Mutating a minibinder against an Actinomadura DUF4262 protein

The target is a DUF4262 domain-containing protein from Actinomadura.

Target sequence: MTEPVRINCACLLHRRKWTGEPEVDDIVKQVISRRWTIVRNDRPACSFTVGQWHTFTSPEFVICGLPRPESHDALRAAVIAMGHDLPALDEVDTELTSLKVKTVKVHGSWHGSPPLRVARAFYDGRLPEYRQLMWAEGAAGFPGDEGFDERLVERQPNLAVPRPDHPECAWTTPP

Starting binder sequence: QYEQEPMFANEDDFKLFLELEGFTEEQQEQILKYAEKNGVSEAEMAAMIEKMDDDSKKEFLKKIQ

Here is the predicted structure of the unmutated complex.
């Protein structure tokens, strides 16, 4: 039997704090009432969970480069699989299509990035483990695969690569 | 257990939800008494309240006094 290393949750709920910023305080309401939520950032396009760590001591997920509905379908599927201790997902059905998927650990250097700002605010500056749910259409492959078209990095970055080492793109650009 | 319906760990979390919805401590106590008296769970109450705008909240508070 193995237990994951646990990091104490120091989020806004545990500290009974709220910021007066409606977006962050709404996340607090969503997590307290629904245990977790999905947050959408449109530029650059990504969606990520908040509350998996607070509620379940589970990793959070982020997915990049898809429209909101597909992103949310994929994130829900990943959360469900993790909650049932199922094998890592390798495919997700969305309303529009099926996507090949895999997960990678997000390198900690991305925790300070602008797209994760509200998650960072909820967790009072100390993000838990995030995993990127990578997706691929057809034969294109995933970021980091041999032969992956580097032009597609603008759409979907490889967050497992340390941010300073990542090729320049919308995801590495300061706000 | 990963469902997207309201579920509070305890009464203090429900009261924090009510505070974030803009209710005073007195109003929170009124809502708690109403919920207990009428057999409405905290989850059901939260689902109702999050759909209310400010005017609806005022009317609701008048009804439960």
């Amino acid at each position: 039997m193995t237990e994951p290393v646990r990091i104490n949750c120091a989020c806004l709920l545990h500290r009974r704090k709220w910021t007066g910023e409606p977006e962050v305080d709404d996340i607090v309401k969503q997590v307290i009432s629904r245990r977790w939520t999905i947050v959408r950032n449109d530029r650059p396009a990504c969606s990520f969970t908040v509350g998996q760590w607070h509620t379940f001591t589970s990793p959070e997920f982020v997915i990049c480069g898809l429209p909101r509905p597909e992103s949310h379908d994929a994130l829900r599927a990943a959360v469900i699989a993790m909650g049932h201790d199922l094998p890592a997902l390798d495919e997700v059905d969305t309303e529009l299509t099926s996507l090949k998927v895999k997960t990678v650990k997000v390198h900690g250097s991305w925790h300070g990035s602008p797209p994760l700002r509200v998650a960072r605010a909820f967790y009072d500056g100390r993000l838990p483990e995030y995993r990127q749910l990578m997706w691929a259409e057809g034969a294109a492959g995933f970021p980091g695969d041999e032969g992956f078209d580097e032009r597609l990095v603008e759409r979907q970055p490889n967050l497992a690569v340390p941010r300073p080492d990542h090729p320049e793109c919308a995801w590495t650009t300061p706000p | 257990q990963y469902e997207q319906e309201p579920m509070f760990a305890n009464e203090d979390d429900f009261k924090l939800f009510l505070e974030l919805e803009g209710f005073t401590e007195e109003q929170q106590e009124q809502i708690l008494k109403y919920a207990e008296k009428n057999g409405v769970s905290e989850a059901e109450m939260a689902a109702m309240i999050e759909k209310m705008d400010d005017d609806s909240k005022k009317e609701f508070l008048k009804k439960i006094q």

All structures and binding outcomes here are computed predictions, not measurements.

Step 1. True or false: the binder mutations Gln4Met and Glu5Tyr strengthen predicted binding to the target.

Result: False; predicted binding gets weaker. In the binder's opening loop, Gln4 makes a backbone hydrogen bond with target Arg34, while Glu5 grazes target Ser33 and Arg34. The variant cannot be placed reliably on the target, so its contacts offer no explanation. The starting design remains the running best.

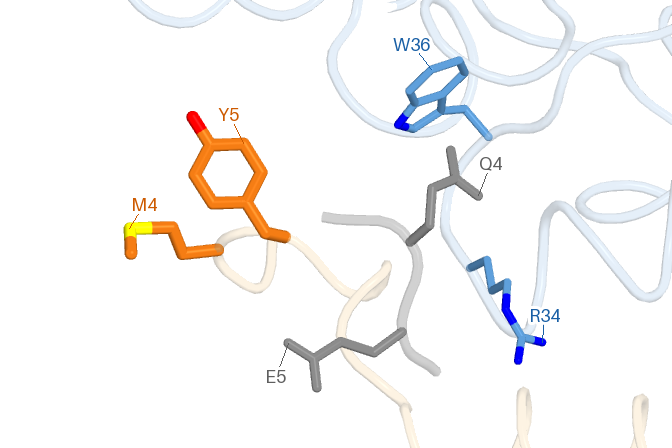
Gln4Met and Glu5Tyr are overlaid on the earlier pose, with old side chains gray, new ones orange, and target Arg34 and Trp36 blue. In every panel, a dashed line is a polar contact in that particular model; a bond that most other predictions lack is treated as absent in the text.

Step 2. Are Glu3Arg and Glu19Met harmful or helpful to the modelled complex?

Result: Neither; the prediction is roughly neutral. Binder position 3 gives up a faint contact with target Arg34, while Met19, in the first helix, rests against target Trp18, which Glu19 only brushes. Binder Asp13 gains a salt bridge to target Arg16, and binder Leu20 reaches target Asp25. These additions bring no clear benefit, and neither mutation is kept.

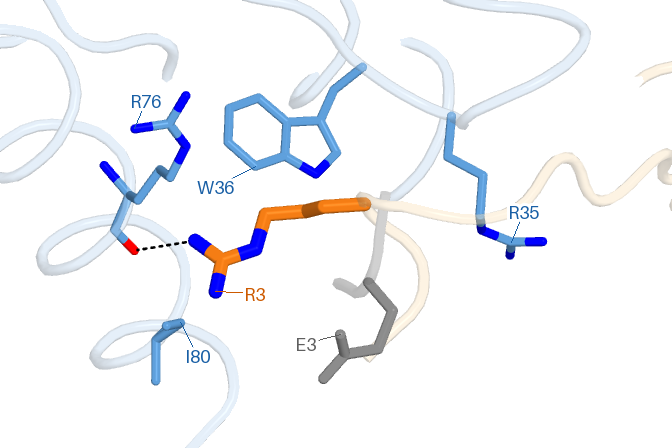
Glu3Arg is shown with target Arg35, Trp36, Arg76 and Ile80.

Step 3. Is the variant with Pro6Tyr and Phe17Tyr better, worse or a tie against the running best?

Result: A predicted tie. Binder Pro6 lies against target Arg34, and Phe17, in the first helix, skims target Lys29, Ile32 and Ser33. The variant's position is uncertain, so the tie says little about what either tyrosine does. Both are set aside.

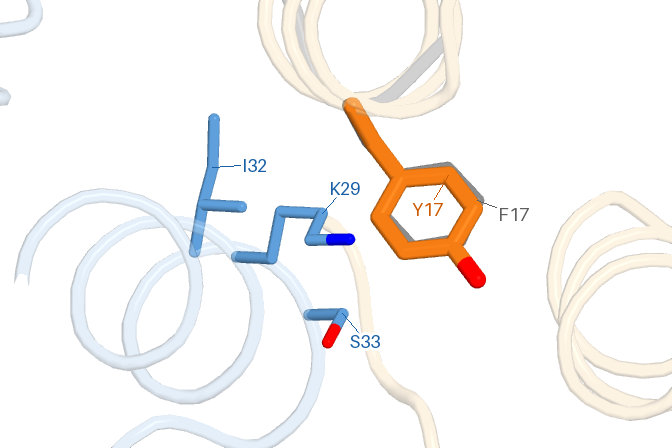
Phe17Tyr is shown with target Lys29, Ile32 and Ser33.

Step 4. With Phe17Trp alone, is predicted binding increased, decreased or unchanged?

Result: Predicted binding is increased. Where phenylalanine hardly reaches, tryptophan settles against Lys29, Ile32 and Ser33 on a target helix. Its larger ring system probably fills the space between the two helices. Binder Asp13 also trades its contact with target Ile32 for a salt bridge to target Arg16. This variant becomes the running best.

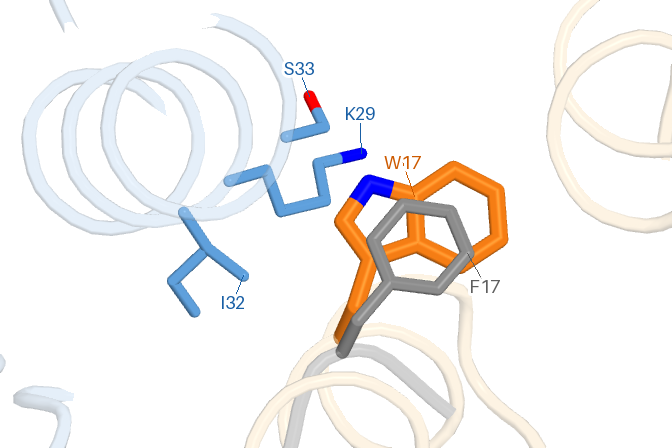
Phe17Trp is shown with target Lys29, Ile32 and Ser33.

Step 5. If we make Tyr2Ser, Glu3Tyr and Asp12Asn, do we lose predicted affinity?

Result: Yes, predicted affinity falls. Binder Tyr2 and Asp12 only graze target Arg76 and Arg16, respectively, and Glu3 has no lasting partner. Such thin contacts do not explain the loss, and the variant has no dependable placement. The mutations are dropped.

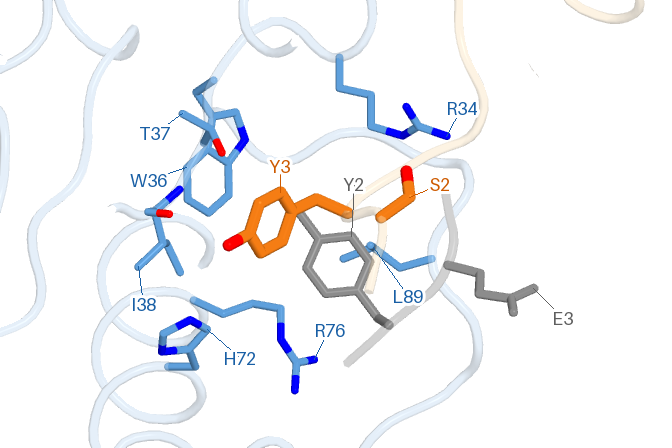
Tyr2Ser and Glu3Tyr are overlaid on the earlier pose, with target residues including Arg34, Trp36 and Arg76.

Step 6. True or false: Asp12Glu, Asp13Val and Leu20His together make a weaker predicted binder.

Result: True, it is predicted to be far weaker. Binder Asp12 is marginal, but Asp13 pairs with target Arg16, and Leu20 nestles among target Trp18, Asp25, Val28 and Lys29. Valine cannot form a salt bridge, and histidine may be too polar for leucine's site. Either could matter, though no trustworthy structure of the variant emerges. The running best stands.

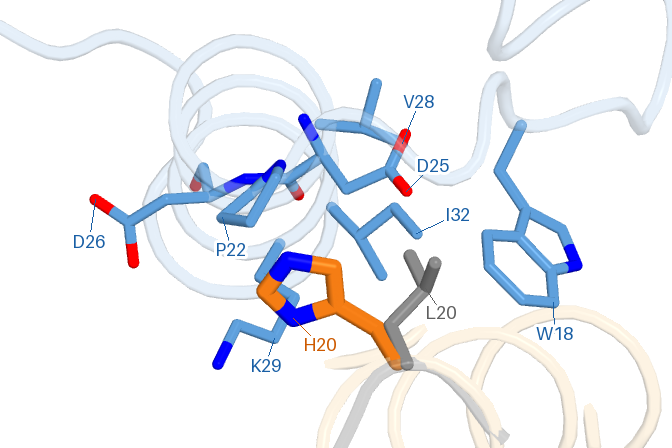
Leu20His is overlaid on the earlier pose, with target residues including Trp18, Asp25, Val28 and Lys29.

Step 7. True or false: Tyr2Trp with Phe8Asn strengthens modelled binding.

Result: False; modelled binding weakens. Binder Tyr2 scarcely meets target Arg76, whereas Phe8, also in the loop, covers target Ile32 and Ser33. A small, polar asparagine would plausibly lose that hydrophobic cover, but the new arrangement is uncertain and Tyr2Trp may contribute. Neither is retained.

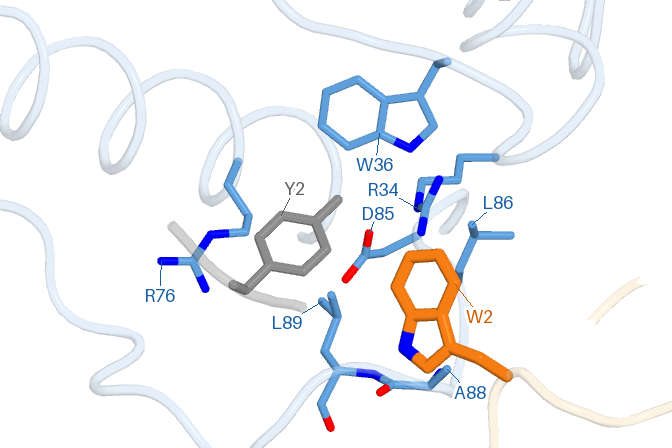
Tyr2Trp is overlaid on the earlier pose, with target residues including Arg34, Trp36 and Arg76.

Step 8. Are Glu21Arg and Glu50Lys harmful or helpful to the modelled complex?

Result: Very harmful, by prediction. Binder Glu21, in the first helix, forms a salt bridge with target Lys29, and Glu50, in the third, forms one with target Arg34. The variant finds no reliable fit, probably because both mutations put a positive charge opposite another positive charge. The glutamates stay.

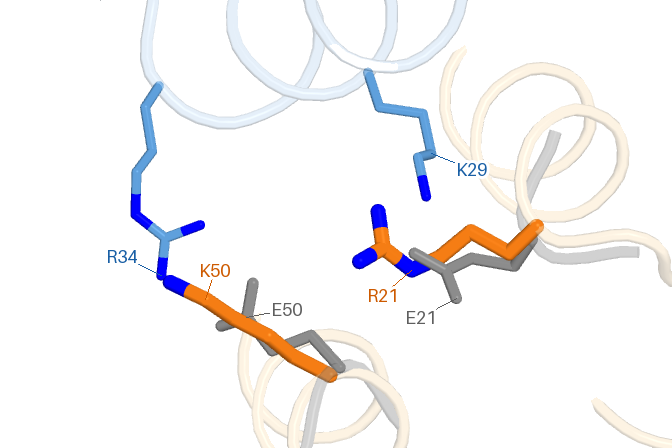
Glu21Arg and Glu50Lys are overlaid on the earlier pose, with target Lys29 and Arg34.

Step 9. Which tag fits the Tyr2Phe variant: better, worse or tie?

Result: Tie, as computed. Removing the hydroxyl exchanges a glancing contact with target Arg76 for an equally light one with target Arg34, suggesting that the group contributes little. The running best keeps Tyr2.

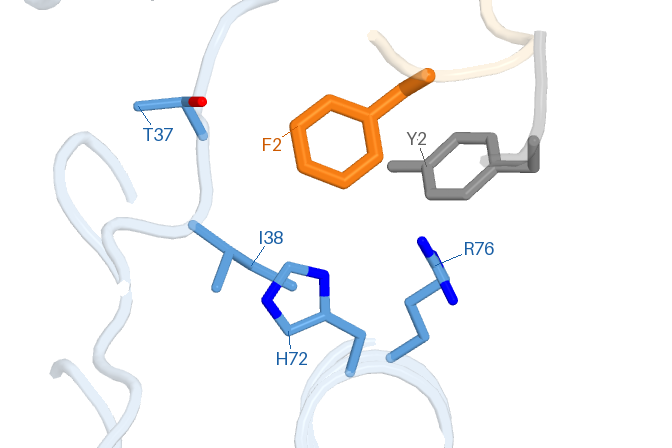
Tyr2Phe is shown with target Thr37, Ile38, His72 and Arg76, the old binder overlaid on the new pose.

Step 10. Do Glu3Asn and Met7Ser leave predicted binding increased, decreased or unchanged?

Result: Increased, in the prediction. Binder position 3 has no persistent contact before or after. Position 7 keeps its backbone-to-backbone hydrogen bond with target Ser33, but serine hydrogen-bonds to target Arg35 where methionine merely leans on it. Offering arginine a polar partner is the likelier source of the gain, although Met7Ser is not tested alone. Both mutations join the running best.

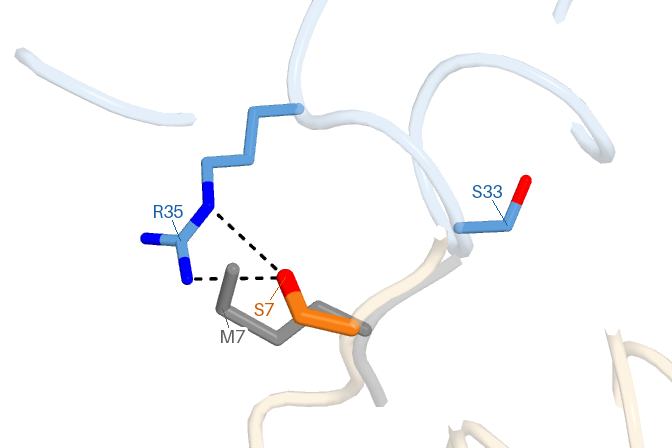
Met7Ser is shown with target Ser33 and Arg35.

Step 11. Do we lose predicted affinity by making Phe8Tyr and Glu21Asp?

Result: Yes, predicted affinity falls sharply. Binder Phe8 sits on target Ile32 and Ser33, and Glu21 lies along target Lys29 while pairing with its charge. The added hydroxyl may fit poorly, or the shorter aspartate may struggle to reach the lysine. With two mutations and an uncertain structure, the cause stays open. Both are discarded.

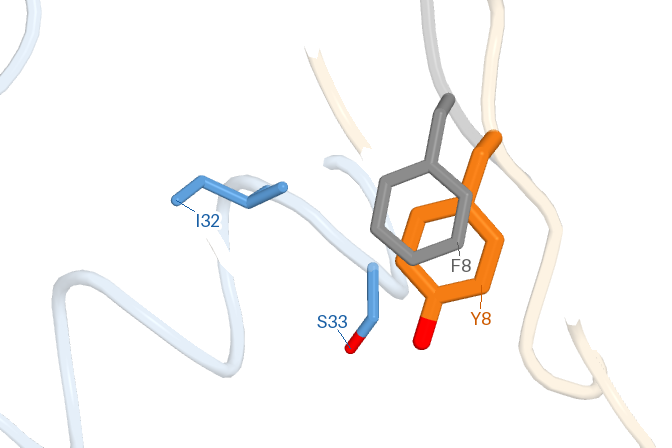
Phe8Tyr is shown with target Ile32 and Ser33.

Step 12. True or false: Phe8Lys with Glu50Asp makes a weaker predicted binder.

Result: True, it is expected to be much weaker. Lysine replaces the ring over target Ile32 and Ser33 with a positive charge in an already basic neighbourhood, and aspartate shortens the acid that reaches target Arg34. Both are plausible costs, but the variant cannot be positioned with confidence. The running best is unchanged.

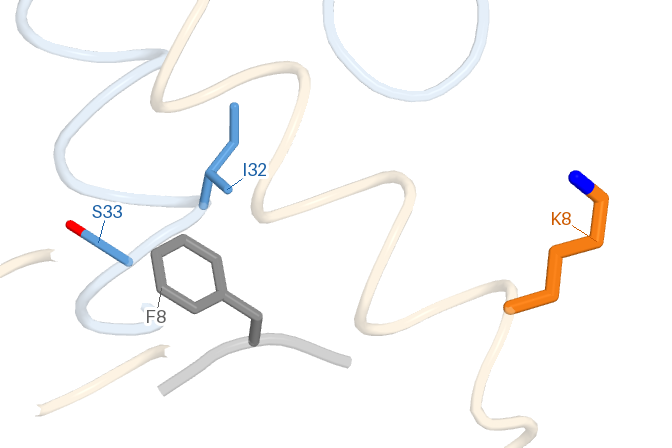
Phe8Lys is overlaid on the earlier pose, with target Ile32 and Ser33.

Step 13. Is the variant with Asp12Asn and Leu20Ala better, worse or a tie?

Result: Worse, as modelled. Binder Ala20 still meets target Trp18 and Lys29 but loses leucine's contacts with Asp25 and Val28, suggesting that it underfills the site. Binder position 12 no longer brushes target Arg16, and binder Asp13 loses its salt bridge to that arginine, so either mutation may be responsible. A new contact between binder Leu16 and target Leu13 does not compensate, and the pair is dropped.

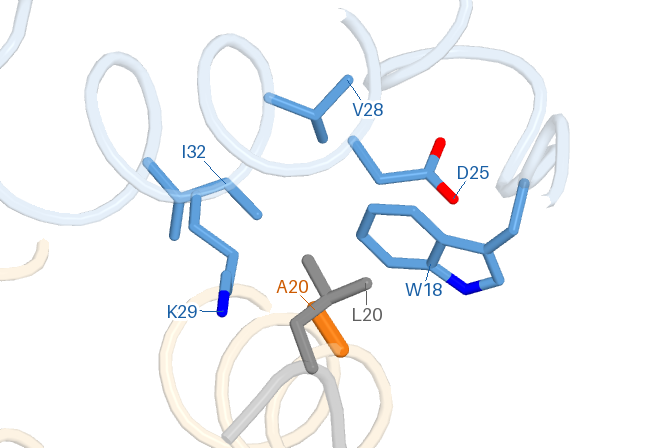
Leu20Ala is shown with target Trp18, Asp25, Val28, Lys29 and Ile32.

Step 14. True or false: Glu5Met and Ala9Leu strengthen predicted binding.

Result: True, predicted binding improves. Binder position 5 only skims target Ser33 and Arg34 with either side chain. Further along the loop, Leu9 rests against target Arg35, where alanine has no regular contact. Leucine may be covering the arginine's hydrocarbon stem, though the two effects cannot be separated. Both mutations are carried forward.

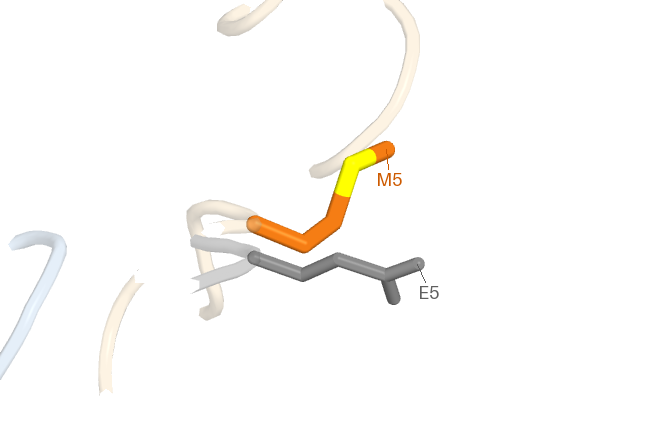
Glu5Met is shown, with no target residue near enough to draw.

Step 15. Are Met5Pro, Asp12Glu and Leu20Ile harmful or helpful to the modelled complex?

Result: Helpful, by prediction. Binder Pro5 stays at the fringe of target Ser33 and Arg34, but might stiffen the loop. Glu12 makes a backbone hydrogen bond with target Arg16, whereas Asp12 has no stable partner here. Ile20 keeps leucine's contacts with target Trp18, Val28 and Lys29 and adds Asp25, which leucine also reaches in some earlier designs. Binder Leu16 loses touch with target Trp18. No single mutation can take the credit, and all three enter the running best.

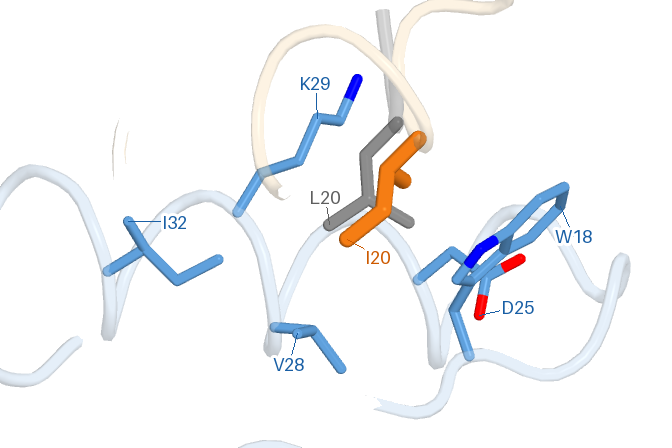
Leu20Ile is shown with target Trp18, Asp25, Val28, Lys29 and Ile32.

Step 16. After Ile20Leu and Glu50Val, is predicted binding increased, decreased or unchanged?

Result: Predicted binding is greatly decreased. Binder Leu20 loses contact with target Asp25, and Val50 gives up the salt bridge to target Arg34. Binder Pro6 also leaves that arginine, while binder Glu12 and Asp13 lose their bonds to target Arg16. Since leucine serves adequately in earlier designs, the missing acid is the likelier cause, though this is an inference. Neither mutation is kept.

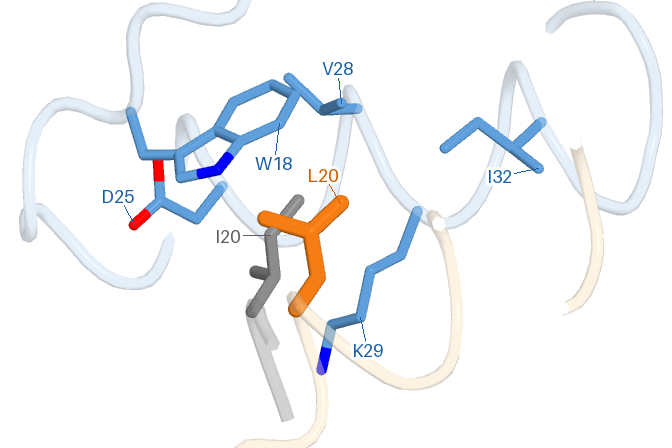
Ile20Leu is shown with target Trp18, Asp25, Val28, Lys29 and Ile32.

The best design overall comes from step 15 and carries Glu3Asn, Glu5Pro, Met7Ser, Ala9Leu, Asp12Glu, Phe17Trp and Leu20Ile. It is predicted to bind far better than the start, with a confidently modelled interface.

Final binder sequence: QYNQPPSFLNEEDFKLWLEIEGFTEEQQEQILKYAEKNGVSEAEMAAMIEKMDDDSKKEFLKKIQ

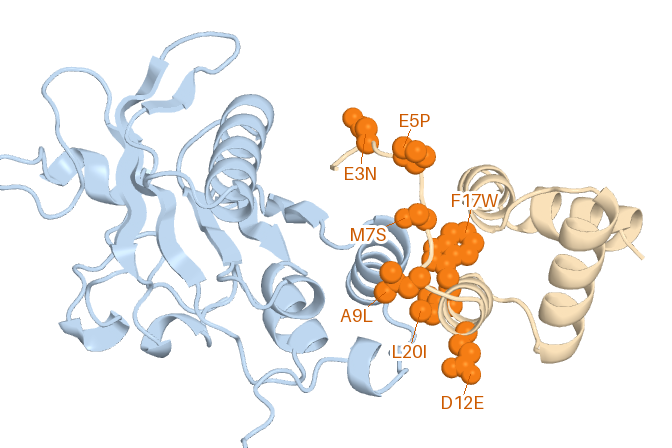
The whole final complex is shown with the target pale blue, the binder pale orange, and side chains that differ from the start as orange spheres.

Against this target, the predictions favor hydrophobic cover of the helix bearing Val28, Lys29, Ile32 and Ser33, and of nearby Trp18. The binder supplies it with phenylalanine at 8, leucine at 16, tryptophan at 17 and a bulky aliphatic residue such as isoleucine at 20. Only the tryptophan's benefit is shown in isolation.

They also favor acids facing the target's positive charges: binder Asp13 with target Arg16, Glu21 with Lys29, and Glu50 with Arg34. In the binder's loop, Gln4 and Pro6 engage target Arg34, a small polar serine at 7 hydrogen-bonds to target Ser33 and Arg35, and a hydrophobic leucine at 9 lies against the same Arg35.

The predictions argue against replacing binder Phe8 with a more polar residue, putting a small or polar residue at 20, removing the acid at 13 or 50, and shortening or reversing the charge of Glu21 or Glu50. Each of these cautions rests on mutations made in combination.